The target is glutamate--cysteine ligase from Eubacteriales.

Target sequence: MIEYENYGKLESLAELENAIEMGLDIEFLLYDTRYNISWRDNKPFICECPEGVAKFFDTSELLLQRYEVGDNPLKSLWGDMKILSM

Starting antibody Fv, numbered sequentially along each chain: VH: QVQLQESGPGLVKPSETLSVTCTVSGGSVSSKYTTWGWIRQPPGKGLEWIGSIFHNGNTYYNPSLKSRVTISVDTSKNQFSLKLSSVTAADTAVYYCARDTLRFSSFGFISIGLYFDHWGQGTLVTVSS VL: DIQMTQSPSTLSASVGDSVTITCRASQSIDNYLAWYQQKPGKAPKLLIYKASTLESGVPSRFSGSGSGTEFTLTISSLQPDDFATYYCQQANPRLPTFGQGTKLEIK

Predicted structure:
């Protein structure tokens, strides 16, 4: 019961920031849309799966601050993310 | 069992470049979920993180050293290396290489942070004319 | 930079005592804190990560607690092997920083 409630949930925004900075290939679900965060050519990117175009940012901080879902920056939505793989 | 062994010059003259190499055995320098770090300790003093190289190739350096420091990986030799330029006597220290590997909680979540669980023996590098 | 300040700098104790070492962070680090033990001439050894989780093979007389800015390492029933220098480290992957160390000496 407790394990199921915490499965795939982040513990903090810092956990997400650290996971990106450590170079993990993060796949998550947010509001029934699948996303991927990863790195290419030393820049972090995010895309909607499977057909979304990768959007690149200079830093992970800018990615989290500037990428929006609806009218909300991703950094404010970390608690609604369900991590599918890292 | 992963083992780390530093190899360094012992003595470096002021203004020259200090170079230390860490040889990894019992595992791969390219292992997924692994971060490689350099930490130093001046004789009789505390620990100072120099920098790290992450799984994706990203490097981060201590800001106090950033302009003088380079960390690199040689996958063919299973090594990672530290170069510190323009050294002074203040750079005299034991240089350690170390490893962090990602940790999982009992709930299946990844526990993220740098926790150096394996260290080399350390190699003393003295900067002296 | 997140500065880590340990207290005390030196601690004298006897075998069988219980001791507590404190580590304070200059800003919140949640629970991203490690404790290391170092003996003269040896590399540091990881004791505790994520503030309170014992590394495999570390005796249960070692325990860690705290979150935010204040953390403690407690060693109950000191053994001769426990006289060493102890370091805390905040674990930010982009800029980890160490405390200045606490030397635990035999009384």
């Amino acid at each position: 019961m407790i394990e199921y409630e915490n499965y795939g949930k982040l513990e903090s925004l810092a956990e997400l920031e650290n996971a990106i900075e450590m170079g993990l290939d993060i796949e998550f679900l947010l509001y029934d849309t699948r996303y991927n965060i990863s790195w290419r050519d030393n820049k972090p990117f995010i895309c909607e799966c499977p057909e979304g175009v990768a959007k690149f940012f200079d830093t992970s901080e800018l990615l989290l601050q500037r990428y929006e879902v609806g009218d909300n920056p991703l950094k404010s939505l970390w608690g609604d993310m369900k991590i599918l793989s890292m | 069992q992963v083992q780390l062994q530093e190899s360094g010059p012992g003595l470096v003259k002021p203004s020259e470049t200090l170079s230390v190499t860490c040889t990894v055995s019992g595992g791969s320098v390219s292992s997924k979920y692994t971060t490689w770090g350099w930490i130093r300790q001046p004789p009789g003093k505390g620990l100072e993180w120099i920098g790290s190289i992450f799984h994706n190739g990203n490097t981060y350096y201590n800001p106090s050293l950033k302009s003088r420091v380079t960390i690199s990986v040689d996958t063919s030799k299973n090594q990672f290396s530290l170069k510190l330029s323009s050294v002074t006597a203040a750079d005299t220290a034991v240089y350690y290489c170390a490893r962090d590997t990602l940790r999982f909680s009992s709930f299946g979540f990844i526990s993220i942070g740098l926790y150096f669980d394996h260290w080399g023996q350390g190699t003393l590098v003295t900067v002296s004319s | 930079d997140i500065q880590m300040t340990q207290s005390p700098s030196t601690l004298s104790a006897s075998v069988g005592d219980s001791v507590t070492i404190t580590c304070r962070a200059s800003q919140s680090i949640d629970n991203y804190l490690a404790w290391y033990q170092q003996k003269p001439g040896k590399a540091p050894k990881l004791l505790i990560y994520k503030a309170s989780t014992l590394e495999s093979g570390v005796p249960s007389r070692f325990s860690g607690s705290g979150s935010g800015t204040e953390f403690t390492l407690t060693i109950s029933s000191l053994q001769p092997d426990d006289f060493a220098t102890y370091y805390c480290q905040q674990a930010n992957p982009r800029l980890p920083t160490f405390g200045q160390g606490t030397k635990l000496e035999i009384k």

No binder described here has been made or tested; the structures and the effects on binding are all computed predictions.

## Variant 1: VH Ile110

The edit is VH isoleucine 110 to tyrosine, in CDR-H3, where the isoleucine only grazes target Glu15. Given this edit, the variant is expected to bind about as well as the starting design, which remains the baseline.

The tyrosine rests against target Met86, but neighbouring VH Phe109 loses its contact with target Tyr7. The gain and the loss may cancel.

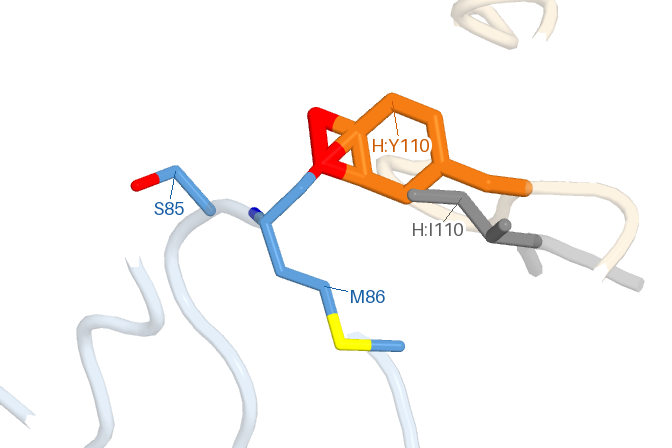
VH isoleucine 110 to tyrosine near target Ser85 and Met86, with the old side chain gray, the new one orange and target residues blue. These views use one predicted model apiece and draw its polar contacts as dashes; the text follows the consensus of the predictions, so the two can differ.

## Variant 2: VH Gly113 and VL Arg94

VH glycine 113 to tyrosine, in CDR-H3, comes with VL arginine 94 to leucine, in CDR-L3. The glycine brushes target Met22, and the arginine lies against target Glu21. Predicted affinity turns out lower, and neither edit is kept.

The complex cannot be modelled reliably, so contacts offer no explanation and neither edit can be blamed alone.

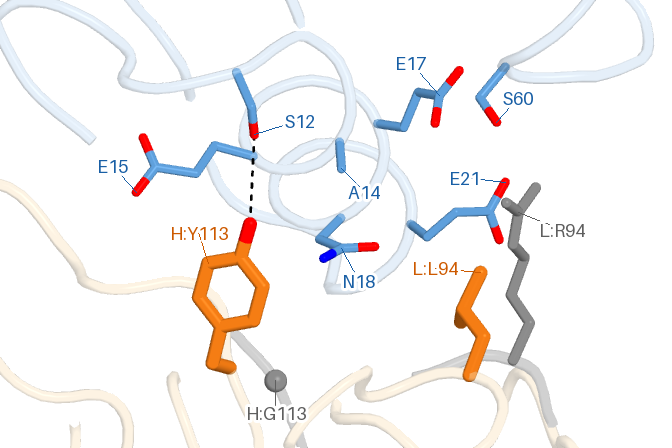
VH glycine 113 to tyrosine and VL arginine 94 to leucine, with target residues including Glu15, Asn18 and Glu21.

## Variant 3: VH Phe109

VH phenylalanine 109 to isoleucine replaces a CDR-H3 ring that sits against target Tyr7 and Gly8. The affinity prediction is an improvement, and this variant becomes the baseline.

The isoleucine meets target Met86 instead. A compact, branched hydrocarbon plausibly fits the flexible, nonpolar methionine better than the ring fits its own partners.

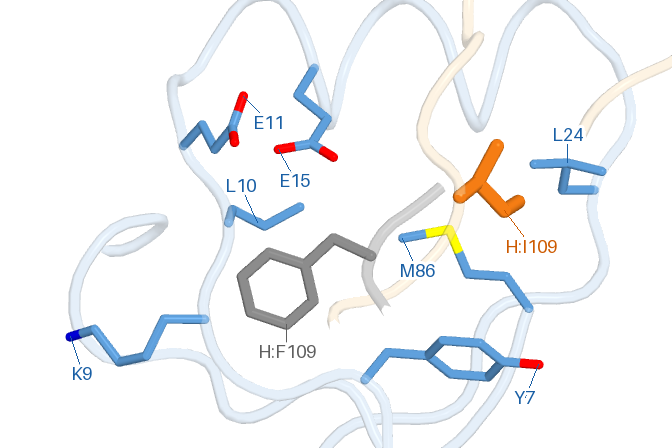
VH phenylalanine 109 to isoleucine, with target residues including Tyr7, Leu24 and Met86.

## Variant 4: VH Thr35

In CDR-H1, VH threonine 35 to leucine alters a residue that just reaches target Met22. In the model, this variant seems to bind less strongly than the baseline, so threonine stays.

No dependable binding arrangement emerges. Leucine is larger and lacks a hydroxyl, so it might disturb the loop, but that is conjecture.

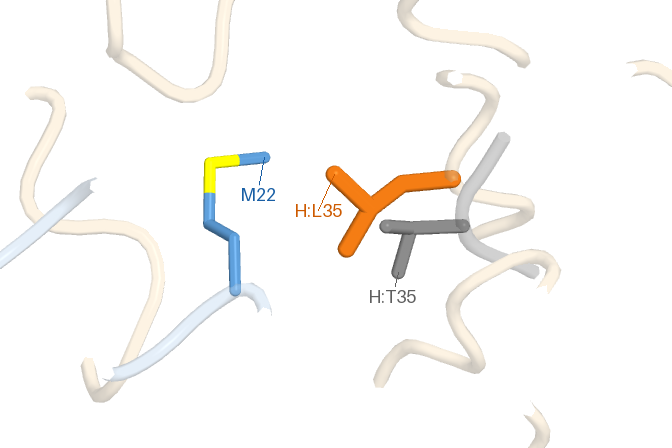
VH threonine 35 to leucine, beside target Met22.

## Variant 5: VH Tyr33

VH tyrosine 33 to serine shortens a CDR-H1 residue that packs against target Leu24 and Met86 and hydrogen-bonds to the Met86 backbone. This edit is predicted to yield a looser binder and is dropped.

Serine makes only faint contact with target Leu24. Elsewhere, VL Tyr32 gains a hydrogen bond to target Ser12, and VL Pro93 leaves target Glu21. Although serine keeps a hydroxyl, it is probably too short to replace either the ring's packing or the backbone bond.

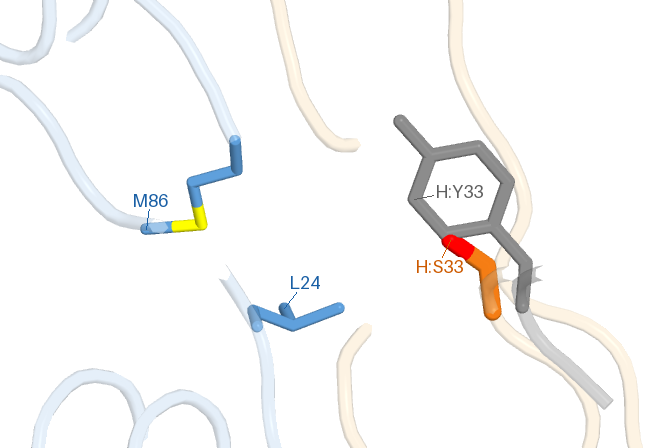
VH tyrosine 33 to serine, with target Leu24 and Met86.

## Variant 6: VH Tyr60

VH tyrosine 60 to histidine changes a CDR-H2 residue that hydrogen-bonds to target Glu21. With histidine, the variant is expected to surpass the baseline in binding, and the edit is carried forward.

The hydrogen bond persists, and VH Asn58 gains contact with target Asn42. However, VL Tyr32 loses a hydrogen bond to the target Glu15 backbone, and VL Lys50 loses its salt bridge to target Glu11. The smaller ring may serve target Glu21 with better geometry, though these mixed changes do not settle the reason.

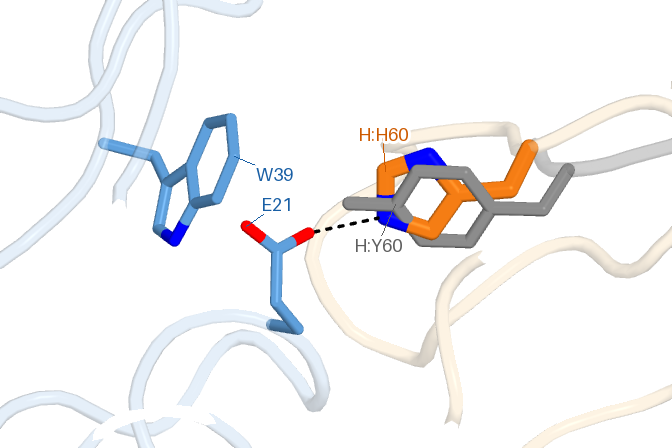
VH tyrosine 60 to histidine, with target Glu21 and Trp39.

## Variant 7: VH Gly113

VH glycine 113 to phenylalanine is a single edit at the CDR-H3 position that brushes target Met22. Computed affinity turns out far lower, and the baseline stands.

The ring presses on target Ala14 and Glu15, and the binder shifts, gaining polar contacts elsewhere but losing packing by VH Asn58 and VL Pro93. A ring probably cannot fit without displacing the binder, or the loop needs glycine's backbone freedom. Either reading agrees with the earlier variant carrying tyrosine here.

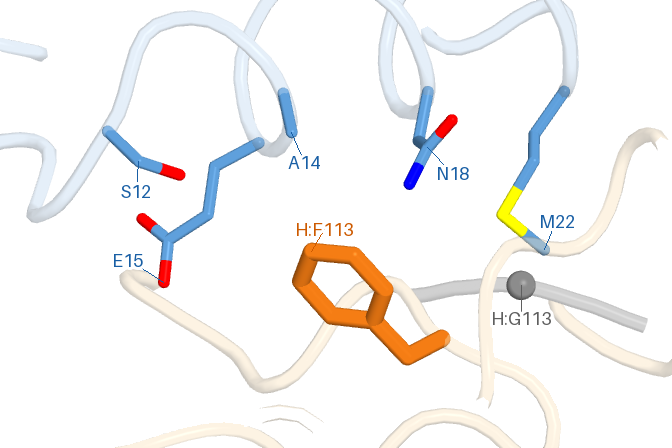
VH glycine 113 to phenylalanine, with target residues including Ala14, Glu15 and Met22.

## Variant 8: VH Leu114

VH leucine 114 to isoleucine reshapes a CDR-H3 side chain resting on target Met22. The prediction is a decline in affinity, so leucine is retained.

Isoleucine hardly reaches that methionine. The VL Lys50 salt bridge returns, while VH Asn58 leaves target Asn42. The isomers are equal in size, but branching nearer the backbone likely spoils the fit.

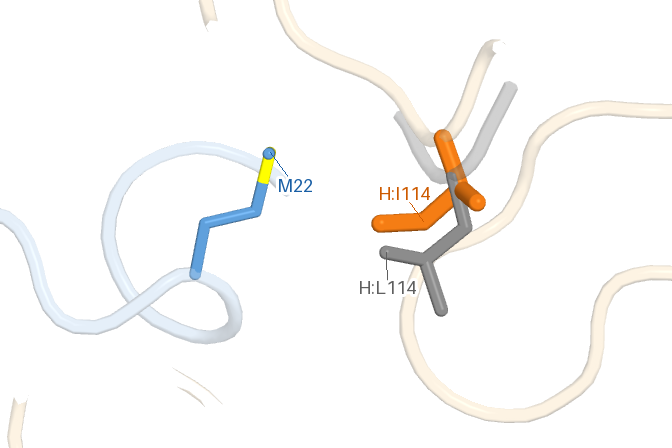
VH leucine 114 to isoleucine, beside target Met22.

## Variant 9: VH Phe54

VH phenylalanine 54 to tyrosine adds a hydroxyl to a CDR-H2 ring that also lies on target Met22. The modelled variant appears to bind less strongly than the baseline and is set aside.

Tyrosine touches both target Glu21 and Met22, so lost contact is not the explanation. Perhaps the hydroxyl gives up water without gaining a hydrogen bond in return.

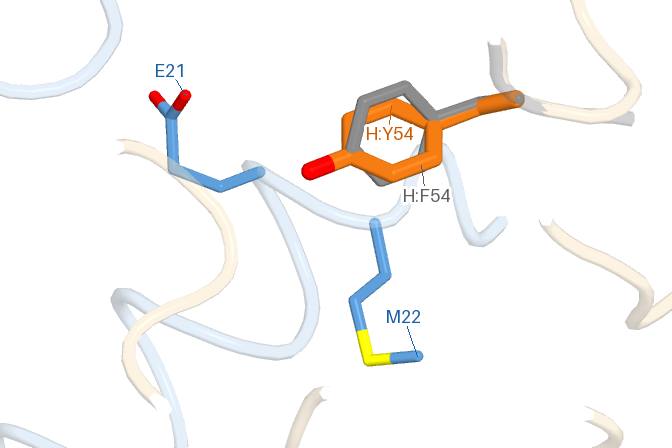
VH phenylalanine 54 to tyrosine, with target Glu21 and Met22.

## Variant 10: VH Ile109

VH isoleucine 109 to asparagine puts an amide where the baseline meets target Met86. The edit yields a much looser binder in the prediction, and isoleucine stays.

Asparagine leaves the methionine and merely skims target Lys9. Again the VL Lys50 salt bridge returns and VH Asn58 leaves target Asn42. Of the three residues seen here, only the favored isoleucine packs against target Met86, which suggests that this nonpolar contact matters.

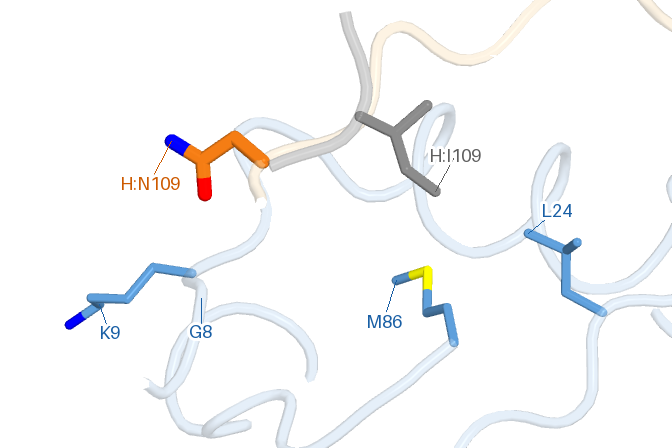
VH isoleucine 109 to asparagine, with target Gly8, Lys9, Leu24 and Met86.

## Variant 11: VH Tyr33 and Gly108

VH tyrosine 33 to tryptophan is paired with VH glycine 108 to serine. The tyrosine holds target Leu24 and Met86, while the CDR-H3 glycine has no lasting target contact. Given both edits, binding is expected to fall short of the baseline, and neither is kept.

Tryptophan preserves the packing and the backbone hydrogen bond, serine grazes target Glu11, and VL Tyr32 and Lys50 regain their polar contacts. VH Asn58 loses target Asn42. These contacts do not readily explain the decline; added bulk or reduced loop flexibility could be responsible.

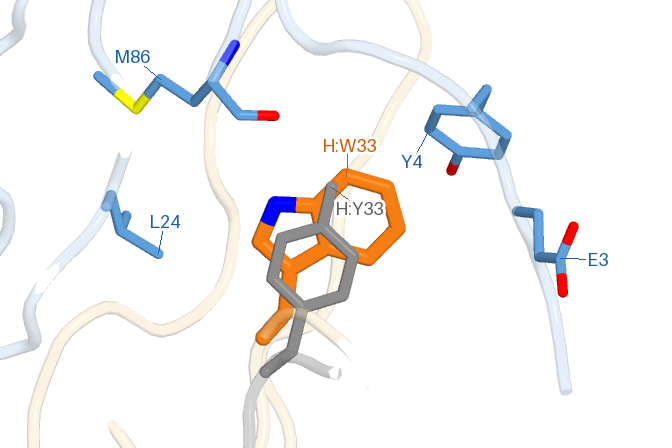
VH tyrosine 33 to tryptophan, with target Glu3, Tyr4, Leu24 and Met86.

## Variant 12: VH Phe104 and Ser106

VH phenylalanine 104 to tryptophan and VH serine 106 to glutamate alter CDR-H3 residues that do not consistently touch the target. Predicted affinity comes out lower, leaving the baseline unchanged.

Tryptophan reaches target Tyr7, the glutamate finds no stable partner, and VL Tyr32 regains its bond to the target Glu15 backbone. Added negative charge near an acidic target might outweigh these gains, but the two effects cannot be separated.

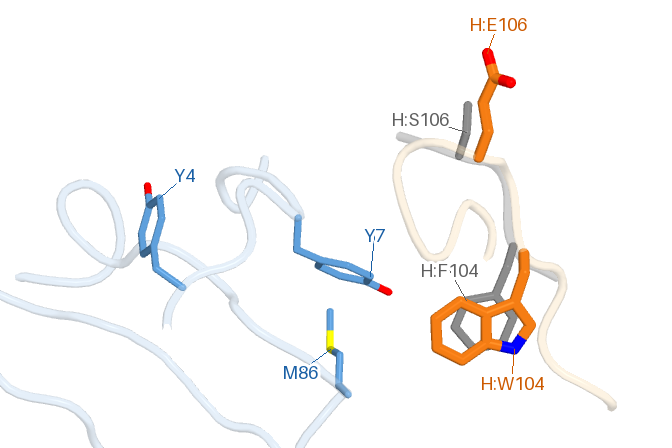
VH phenylalanine 104 to tryptophan and serine 106 to glutamate, with target Tyr4, Tyr7 and Met86.

## Variant 13: VL Tyr32 and Asn92

VL tyrosine 32 to phenylalanine, in CDR-L1, accompanies VL asparagine 92 to aspartate, in CDR-L3. The tyrosine sits on target Ala14, and the asparagine has no regular target partner. The computed result is an improvement in affinity, and both edits enter the baseline.

Phenylalanine covers target Ala14 and Glu15, while aspartate lightly touches target Asn18. Salt bridges form from VL Lys50 to target Glu11 and from VL Arg94 to target Glu17, and VH Asn56 meets target Gly23. VH Asn58 loses target Asn42, and VL Pro93 loses target Glu21. Broader ring packing and charge pairing may explain the gain, which belongs to the edits as a pair.

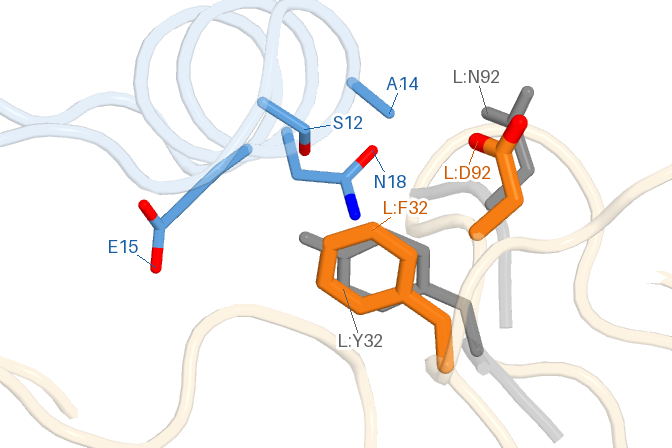
VL tyrosine 32 to phenylalanine and asparagine 92 to aspartate, with target Ser12, Ala14, Glu15 and Asn18.

## Variant 14: VL Asp30

VL aspartate 30 to glutamate lengthens a CDR-L1 residue in marginal contact with target Ser12 and Ala14. In the model, the variant seems to bind more strongly, and it becomes the baseline.

Glutamate hydrogen-bonds to target Ser12. The charge is unchanged, so the extra methylene probably helps by bringing the carboxylate within reach.

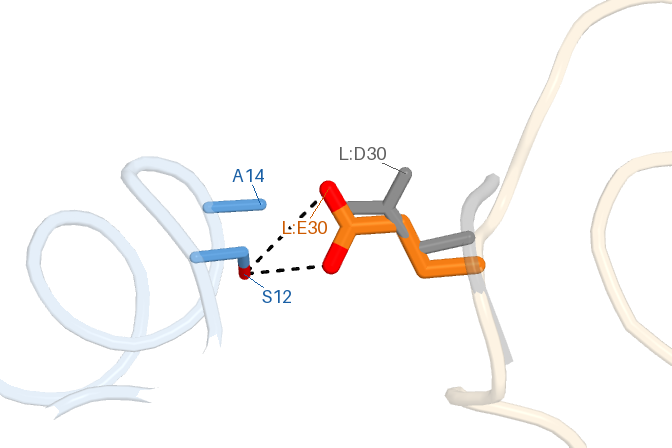
VL aspartate 30 to glutamate, with target Ser12 and Ala14.

## Variant 15: VH His55 and Ser105

VH histidine 55 to glutamine, in CDR-H2, comes with VH serine 105 to aspartate, in CDR-H3. The histidine hydrogen-bonds to the target Gly23 backbone, and the serine makes no persistent target contact. Together the edits are predicted to yield a binder roughly equivalent to the baseline, and they are not adopted.

Glutamine keeps the hydrogen bond and also packs against target Gly23, while aspartate stays unengaged. One polar side chain apparently stands in for another.

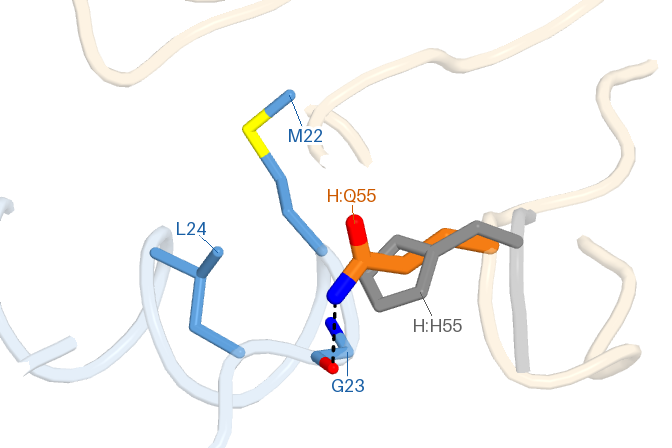
VH histidine 55 to glutamine, with target Met22, Gly23 and Leu24.

## The resulting design

The best design is variant 14, predicted to bind far better than the start. It carries VH tyrosine 60 to histidine and phenylalanine 109 to isoleucine, together with VL aspartate 30 to glutamate, tyrosine 32 to phenylalanine and asparagine 92 to aspartate. Its interface is modelled with confidence.

Its sequence: VH: QVQLQESGPGLVKPSETLSVTCTVSGGSVSSKYTTWGWIRQPPGKGLEWIGSIFHNGNTHYNPSLKSRVTISVDTSKNQFSLKLSSVTAADTAVYYCARDTLRFSSFGIISIGLYFDHWGQGTLVTVSS VL: DIQMTQSPSTLSASVGDSVTITCRASQSIENFLAWYQQKPGKAPKLLIYKASTLESGVPSRFSGSGSGTEFTLTISSLQPDDFATYYCQQADPRLPTFGQGTKLEIK

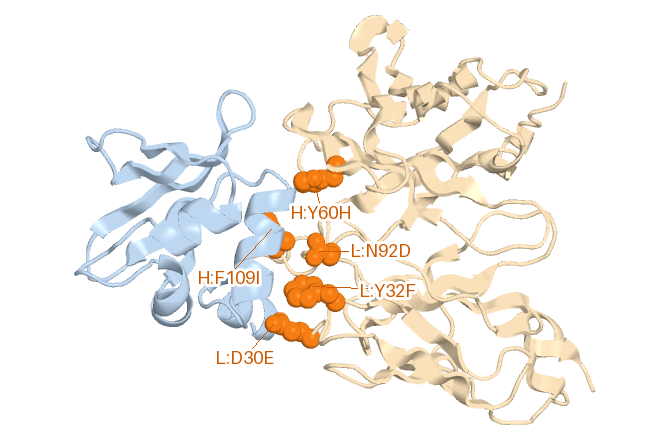
The whole complex, with the target pale blue, the binder pale orange and side chains that differ from the start as orange spheres.

## What the predictions favor

The predictions favor closely fitted packing around target Met22, Leu24 and Met86. VH supplies it through aliphatic Leu102, Ile109, Ile112 and Leu114, a plain phenyl ring at 54, and Tyr33, which also bonds to the target backbone.

Around this patch, they favor polar groups of suitable reach: VH His60 for target Glu21, a hydrogen-bonding residue at VH 55 for target Gly23, and VL Glu30 for target Ser12. Along the target helix, they favor VL Phe32 together with Asp92, while positively charged VL Arg94 pairs with target Glu17.

They argue against a ring at VH 113, a small residue at VH 33, a polar one at VH 109, leucine at VH 35, and even the modest changes to tyrosine at VH 54 or isoleucine at VH 114. Extra contacts alone are a poor guide, since several variants gain them and still lose predicted affinity.